Q: What surface does the binder cover on this target, a DUF4968 domain-containing protein from Flavobacterium?

Target: MKKNYVLLLTMLLLSITMYSQDIDFKKGKVLADKKSVFDFDKRKMGSELSLFKLDTKTELIYIEINNNNTISYLDDDFVKIVFPKNEVTIESTLLIDKNFKEIIQLLFMNNVVDYNGTINQENLFLFKQRQNNRKI

Starting binder: DPDAGIPPITEEEFEAAFAEFAAEQGLEPDDDLDELATNLRVALRKFIRKNRNSPRYQKRMRSPNHKEIKKQLIKSLAAALIQ

A model of the two together, with the target as the first chain:
């Protein structure tokens, strides 16, 4: 009896700690768990994304899927993420298999951004240390 | 070298094939189409990574009709994404 209760409690606790935000693009807005967080603009046939402070044209985050004009040469592909106001640029080969929703989700999961669209400078710095791995 | 003698899939080839697919499907240029394009880039990259060492893939991509093969690959992946 006590083993079954402990197992159920353990499974419940594990389910709580595996939270991942639901990211969606609707009517010019980025939604996180159905809350509008950013304005967005997608460009260059889905290879560039700008995220703006809600209801403004102030760019907060820029994301580029960079393949150096060749899609089939996988070794030179990277994702570039720019935070203009924070003066941070990240170039990552670890994110190249992620779409924009998955990249934004990762920013929320690492507490780089919150539901108010605020960028946390300390968490951004830590995120950069983990992700910024493109040489040259 | 798995890529030896294989002409690359260029960004221009991707964009042309996707634009042709969108026209064939009657898809309007909007945020949903741009999202499909992003997802297709990811799907194509994953497909190439999975198949680049396959002798069948290499033979097809080295053939004289590789441009048509690339176009049909891109369109097939796009069709699978919109199912």

A: Mostly loops: the target's Lys44 to Gly46, the stretch from Asn67 to Asp77, and Ile96 to Asn99. The 83-residue binder lays its second helix across them, flanked by its first helix and N-terminal loop. All structures and outcomes here are model predictions, untested by experiment.

Q: Is the I9V+R45E variant predicted to bind worse than the starting design?

A: Yes, far worse, with no reliable pose. The binder's Ile9 originally lies against target Ser72, while its Arg45 forms a salt bridge with target Asp77. Glutamate would bring like charges together there, though the shorter Val9 may also contribute.

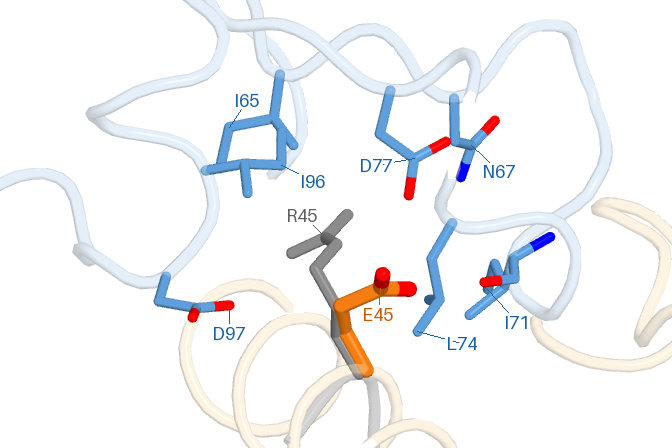
R45E is laid onto the earlier pose near target Leu74, Asp77 and Asp97, with the old side chain gray, the new one orange and target residues blue. Dashes in these pictures mark polar contacts in a single prediction; the text counts only contacts that most of the models share.

Q: How is D31M+L44W expected to fare?

A: Worse, and its placement is uncertain. In the starting binder's second helix, Asp31 meets target Phe40 and Leu44 meets target Ile71. Tryptophan may be too bulky, but its effect cannot be separated from methionine's.

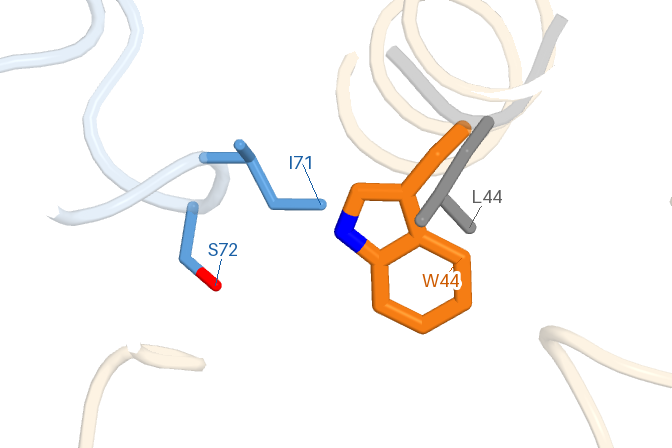
L44W is shown with target Ile71 and Ser72.

Q: Better, worse or a tie: what is the prediction for F14K+E15Q?

A: Far worse, without a dependable pose. The binder's first helix normally rests Phe14 on target Ile71 and Glu15 on target Met45. Replacing an aromatic ring with charged lysine plausibly spoils a hydrophobic contact, although Gln15 could matter too.

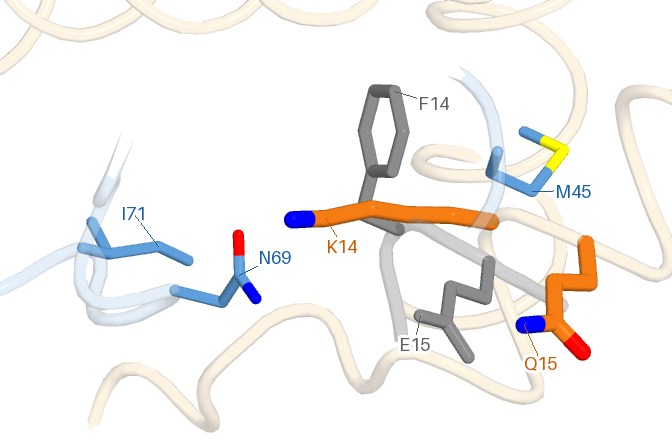
F14K+E15Q is shown with target Met45, Asn69 and Ile71.

Q: Should we expect D3N+R45H to bind worse?

A: No, the prediction is far better, and this becomes the working design. In the binder's N-terminal loop, Asn3 settles against target Tyr73, where Asp3 has no steady contact. The binder's His45 keeps arginine's packing on target Leu74 and Ile96, but gives up the salt bridge to Asp77 and the hydrogen bond to Ile96's backbone. A compact ring may fit this partly hydrophobic spot better, though either substitution could supply the gain.

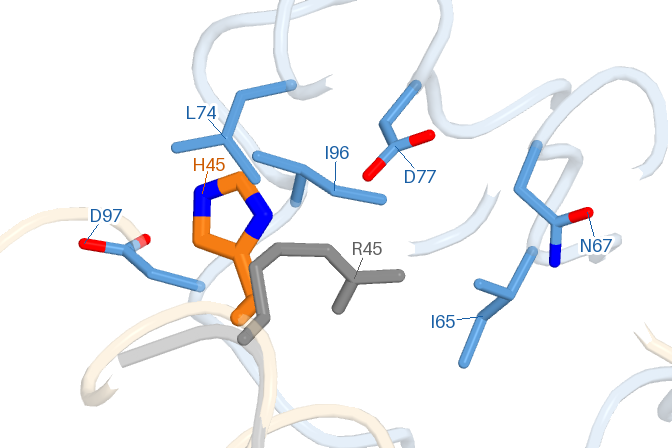
R45H is shown with target Leu74, Asp77, Ile96 and Asp97.

Q: How does H45R+S63A compare with that working design in the model?

A: It fares far worse. The binder's restored Arg45 forms salt bridges with target Asp77 and Asp97, but its Asn3 and Ile6 lose hold of target Tyr73. Binder position 63, in a loop, has no steady contact either way. Added salt bridges evidently do not guarantee a better design.

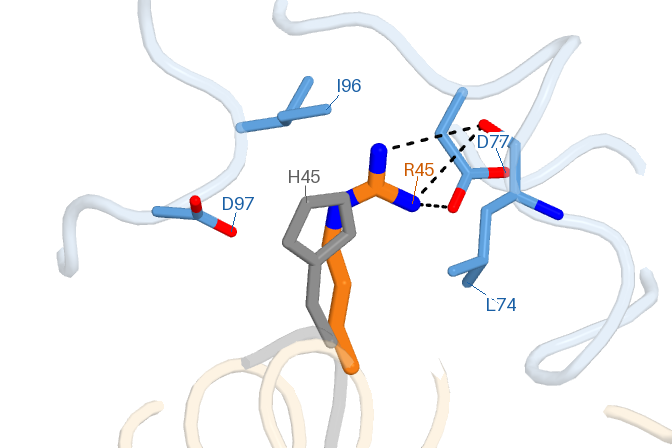
H45R is shown with target Leu74, Asp77, Ile96 and Asp97.

Q: Which label fits the prediction for D34L+R49L: better, worse or tie?

A: Worse. On the binder's second helix, Leu34 keeps aspartate's contact with target Lys42 and adds Met45. The binder's Leu49 still touches target Leu74 but cannot reproduce arginine's salt bridge to Asp97. That loss may outweigh the added packing, and binder Ile6 also loses its backbone hydrogen bond to target Tyr73.

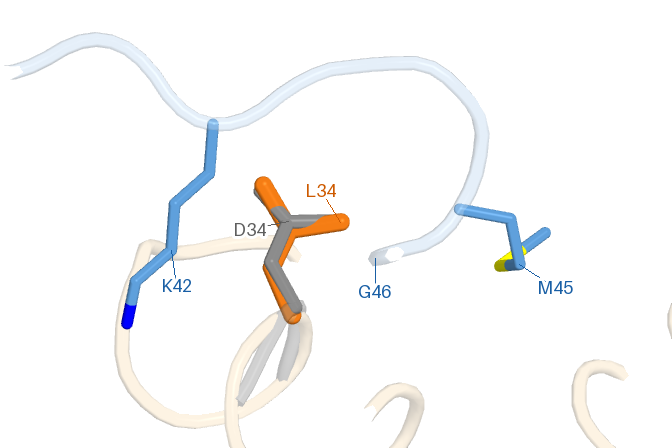
D34L is shown with target Lys42, Met45 and Gly46.

Q: Does the model expect weaker binding from T38S+H45R?

A: Yes, far weaker. The binder's Ser38 retains threonine's hydrogen bond to the backbone of target Gly46 but, lacking the methyl group, loses packing against Gly46, Asn99 and Phe100. Its Arg45 touches target Leu74 and Ile96 and bonds to Ile96's backbone. Both returns to arginine do badly, which suggests a preference for histidine, although neither comes alone.

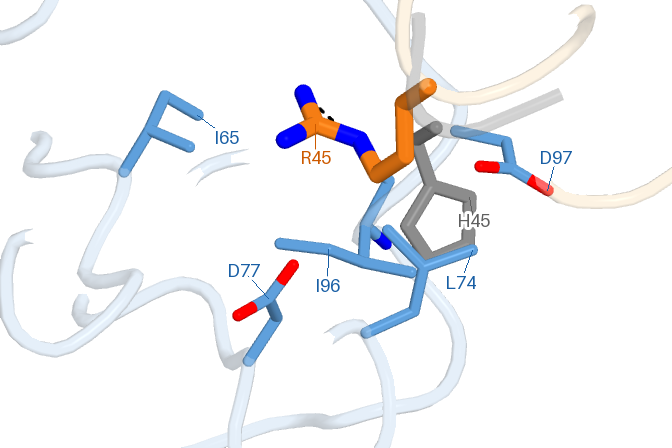
H45R is shown with target Ile65, Leu74, Asp77, Ile96 and Asp97.

Q: Briefly, what is the forecast for D34L+R49E?

A: It fares worse. The binder's Leu34 again adds target Met45. Its Glu49 keeps contact with target Leu74 but replaces the salt bridge to Asp97 with a potentially repulsive negative charge. Both Leu34 variants so far remove Arg49, so leucine's own effect is unclear.

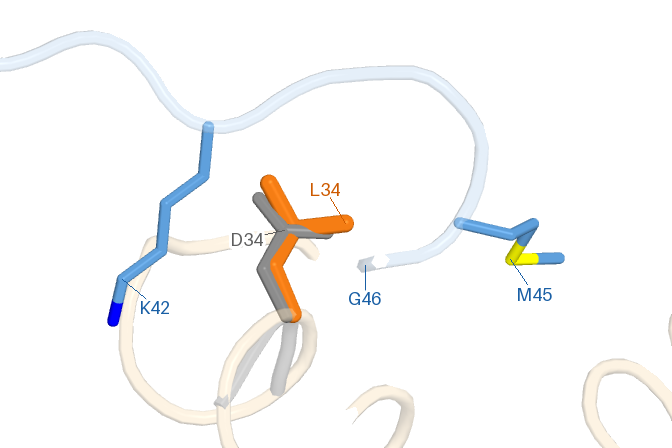
D34L is shown with target Lys42, Met45 and Gly46.

Q: Is F18M+R49Q a predicted gain, loss or tie?

A: A large loss, with no trustworthy pose. Methionine replaces the binder's Phe18 ring, which lies on target Met45, and neutral glutamine cannot form Arg49's salt bridge to target Asp97. Either change could be responsible.

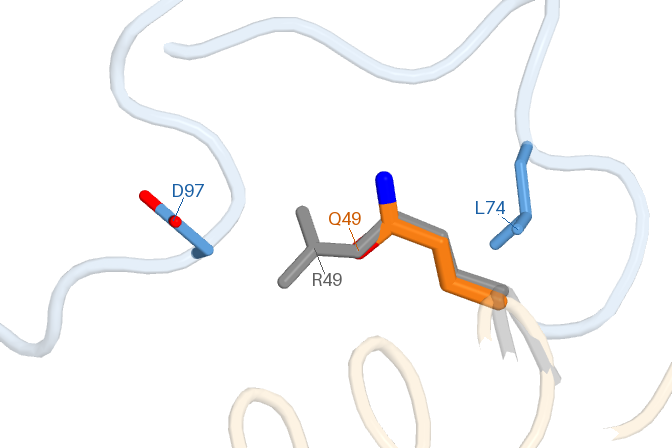
R49Q is shown with target Leu74 and Asp97.

Q: Is R41D+V42S likely to bind worse?

A: Yes, the prediction is far worse, and the pose is unresolved. The binder's Arg41 normally hydrogen-bonds to the backbone of target Lys44 and Met45, while its Val42 sits against target Asp97 and Asn99. Aspartate is short and cannot donate those bonds, and serine offers less packing surface, so both may weaken the middle of the interface.

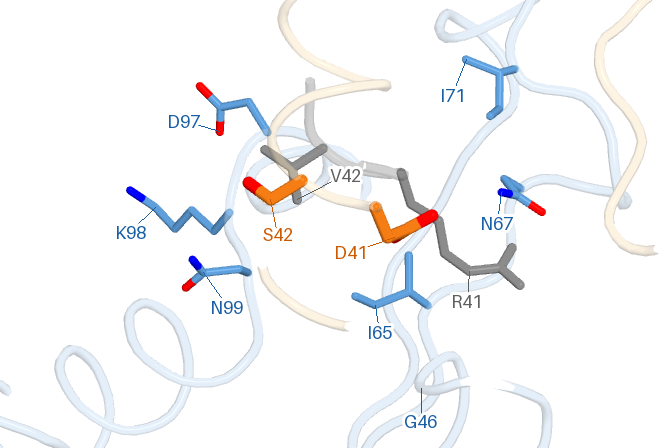
R41D+V42S is shown with target Gly46, Ile71, Asp97 and Asn99.

Q: How does N3D+R60L fare computationally?

A: Worse. The binder's Asp3 touches target Tyr73 just as Asn3 does, and position 60, in its third helix, has no steady contact with either side chain. The contacts do not explain this result.

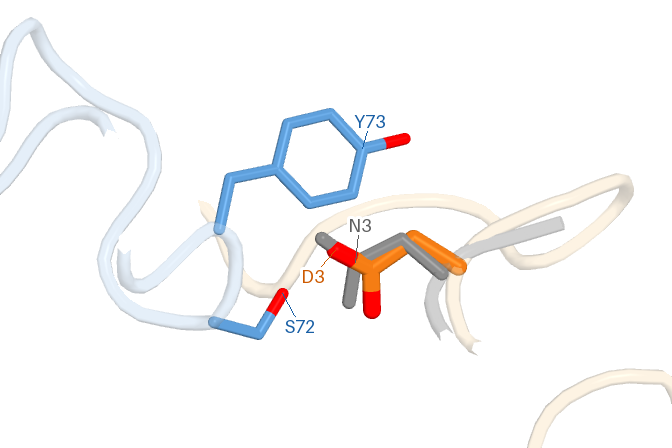
N3D is shown with target Ser72 and Tyr73.

Q: How would you tag the prediction for E11D+I48F?

A: Worse. In the binder's first helix, the shorter Asp11 loses glutamate's hydrogen bond to target Asn67, while remaining against Asn69. In its second helix, Phe48 adds target Ile71 to isoleucine's contacts with Ser72 and Leu74. The lost bond or crowding by the ring could offset that extra packing.

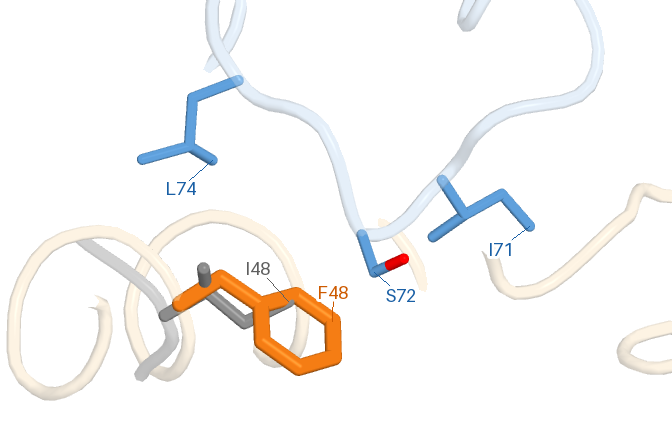
I48F is shown with target Ile71, Ser72 and Leu74.

Q: Is P8L+R41Y expected to weaken binding?

A: Yes, greatly, and the model finds no convincing placement. The binder's Pro8 normally nestles against target Thr70 and Tyr73, and leucine may loosen that loop. Tyrosine at binder position 41 is unlikely to reproduce arginine's hydrogen bonds to the target backbone.

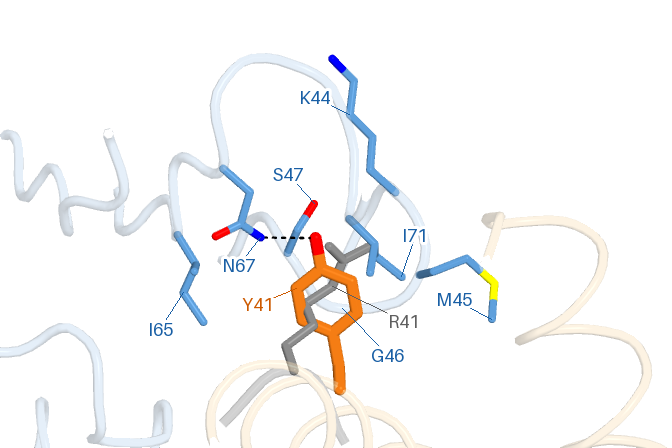
R41Y is shown with target Lys44, Met45, Gly46 and Ser47.

Q: What is predicted for F14Y+F18L?

A: It fares far worse, with an uncertain pose. The binder's Phe14 and Phe18 cover target Ile71 and Met45, respectively. Adding a polar hydroxyl to one and shrinking the other could disturb this hydrophobic face or the packing of the binder's own helices.

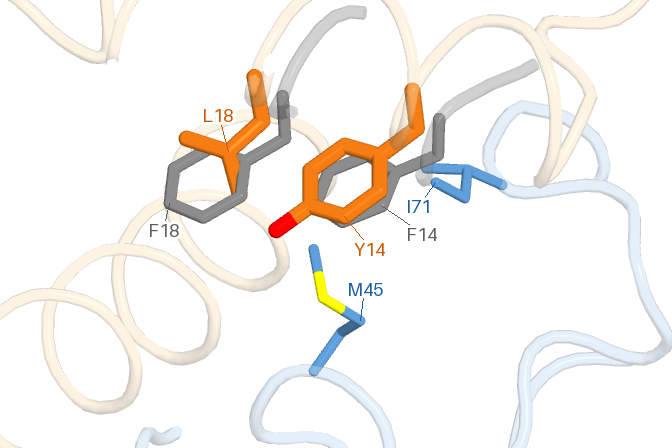
F14Y+F18L is shown with target Met45 and Ile71.

Q: Does N3Y+R41W come out better, worse or tied in the model?

A: Far worse, with no settled pose. Tyrosine replaces the binder's Asn3 beside target Tyr73, and tryptophan replaces its Arg41 beside target Lys44, Met45 and Ser47. Every variant lacking Arg41 loses a reliable pose, suggesting that its reach and hydrogen bonding matter, though each carries another substitution.

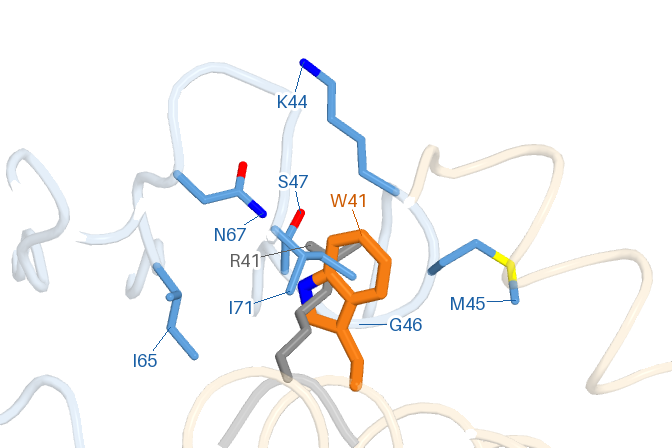
R41W is shown with target Lys44, Met45, Gly46 and Ser47.

Q: Is L44M+I48L predicted to bind worse?

A: Yes, worse. The binder's Met44 keeps contact with target Ile71, and its Leu48 adds Ile71 to Ser72 and Leu74. However, the N-terminal loop loses Ile6's backbone hydrogen bond to target Tyr73 and Pro8's contact with target Thr70, even as Ile9 gains contacts. These conservative changes may subtly shift how the loop sits.

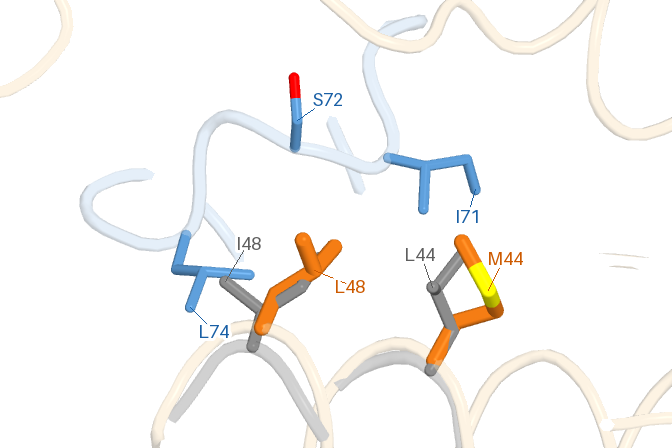
L44M+I48L is shown with target Ile71, Ser72 and Leu74.

Q: How is E35Y+I48K expected to compare?

A: It fares far worse and has no credible pose. Tyrosine removes the charge that lets binder Glu35 form salt bridges with target Lys42 and Lys101. Lysine puts a charge where binder Ile48 meets target Ser72 and hydrophobic Leu74. Both are plausible penalties.

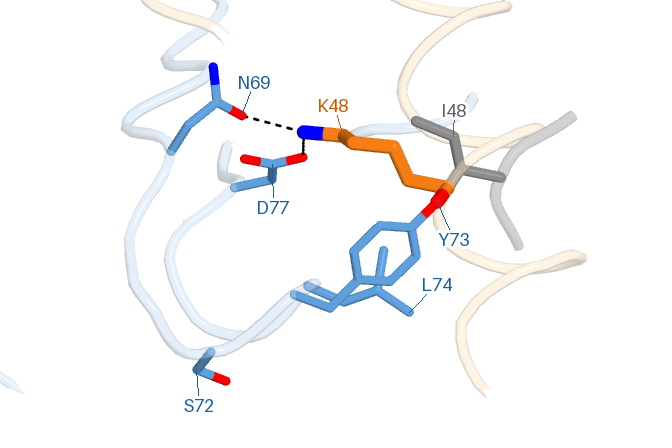
I48K is shown with target Ser72, Tyr73, Leu74 and Asp77.

Q: Better, worse or tie for D34L+K70A, as predicted?

A: Better, so it becomes the working design. The binder's Leu34 adds target Met45 while keeping Lys42, this time with Arg49 intact. Binder Ile9 also gains packing on target Ile71, and binder His45 gains a hydrogen bond to target Asp77. Position 70, in the binder's fourth helix, has no steady contact before or after. Leucine against methionine is a sensible hydrophobic match, but Ala70 may help indirectly.

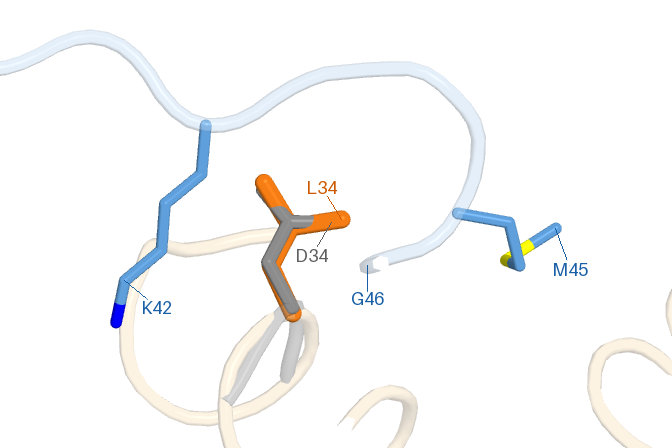
D34L is shown with target Lys42, Met45 and Gly46.

Q: Is F14Y+E35D expected to bind worse than this new working design?

A: Yes, worse. The binder's Tyr14 still rests on target Ile71, but its shorter Asp35 bridges only to target Lys42, losing Lys101. Binder Ala37 also loses contact with target Met45. Reduced reach at position 35 is a reasonable explanation, though the new hydroxyl may contribute.

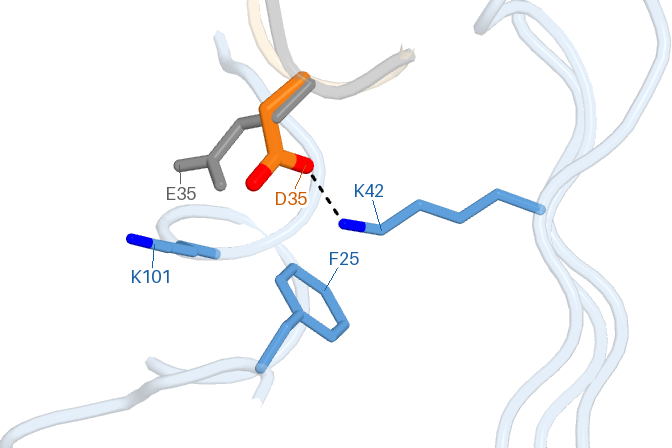
E35D is shown with target Phe25, Lys42 and Lys101.

Q: Which design is best overall?

A: The one carrying D3N+D34L+R45H+K70A. It has a confidently modelled interface and is predicted to bind far better than the start.

Final binder: DPNAGIPPITEEEFEAAFAEFAAEQGLEPDDDLLELATNLRVALHKFIRKNRNSPRYQKRMRSPNHKEIAKQLIKSLAAALIQ

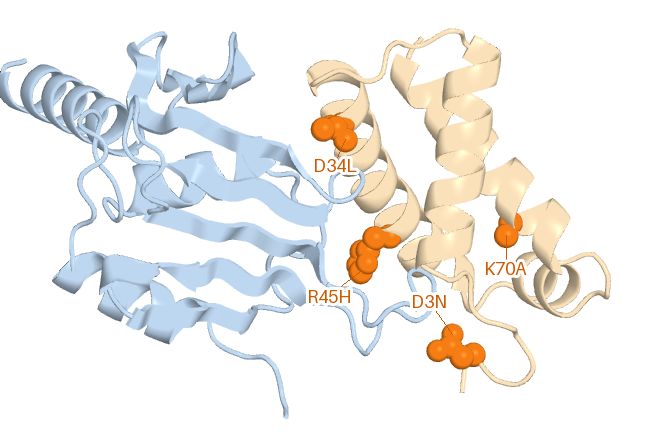
The final complex shows the target in pale blue and the binder in pale orange, with side chains that differ from the start as orange spheres.

Q: What does this target want from a binder?

A: Because substitutions come in pairs, individual preferences remain inferences. The predictions favor hydrophobic cover for the target's Met45, Ile71 and Leu74, supplied by the binder's Phe14, Phe18, Leu34, Leu44 and Ile48. They also favor keeping the binder's N-terminal loop, including Asn3, Pro8 and Ile9, along target Thr70 to Tyr73.

Polar side chains appear to need the right reach. On the binder, that means Glu11 for target Asn67, Glu35 for Lys42 and Lys101, Thr38 and Arg41 for the backbone from Lys44 to Gly46, and Arg49 for Asp97. At binder position 45, the favored designs carry histidine, which packs against target Leu74 and Ile96 and can hydrogen-bond to Asp77.

The predictions argue against acidic residues at binder positions 41, 45 and 49, lysine at 14 or 48, large rings at 41 or 44, and shortening Glu11 or Glu35. They give little support to adding contacts at the expense of those already in place.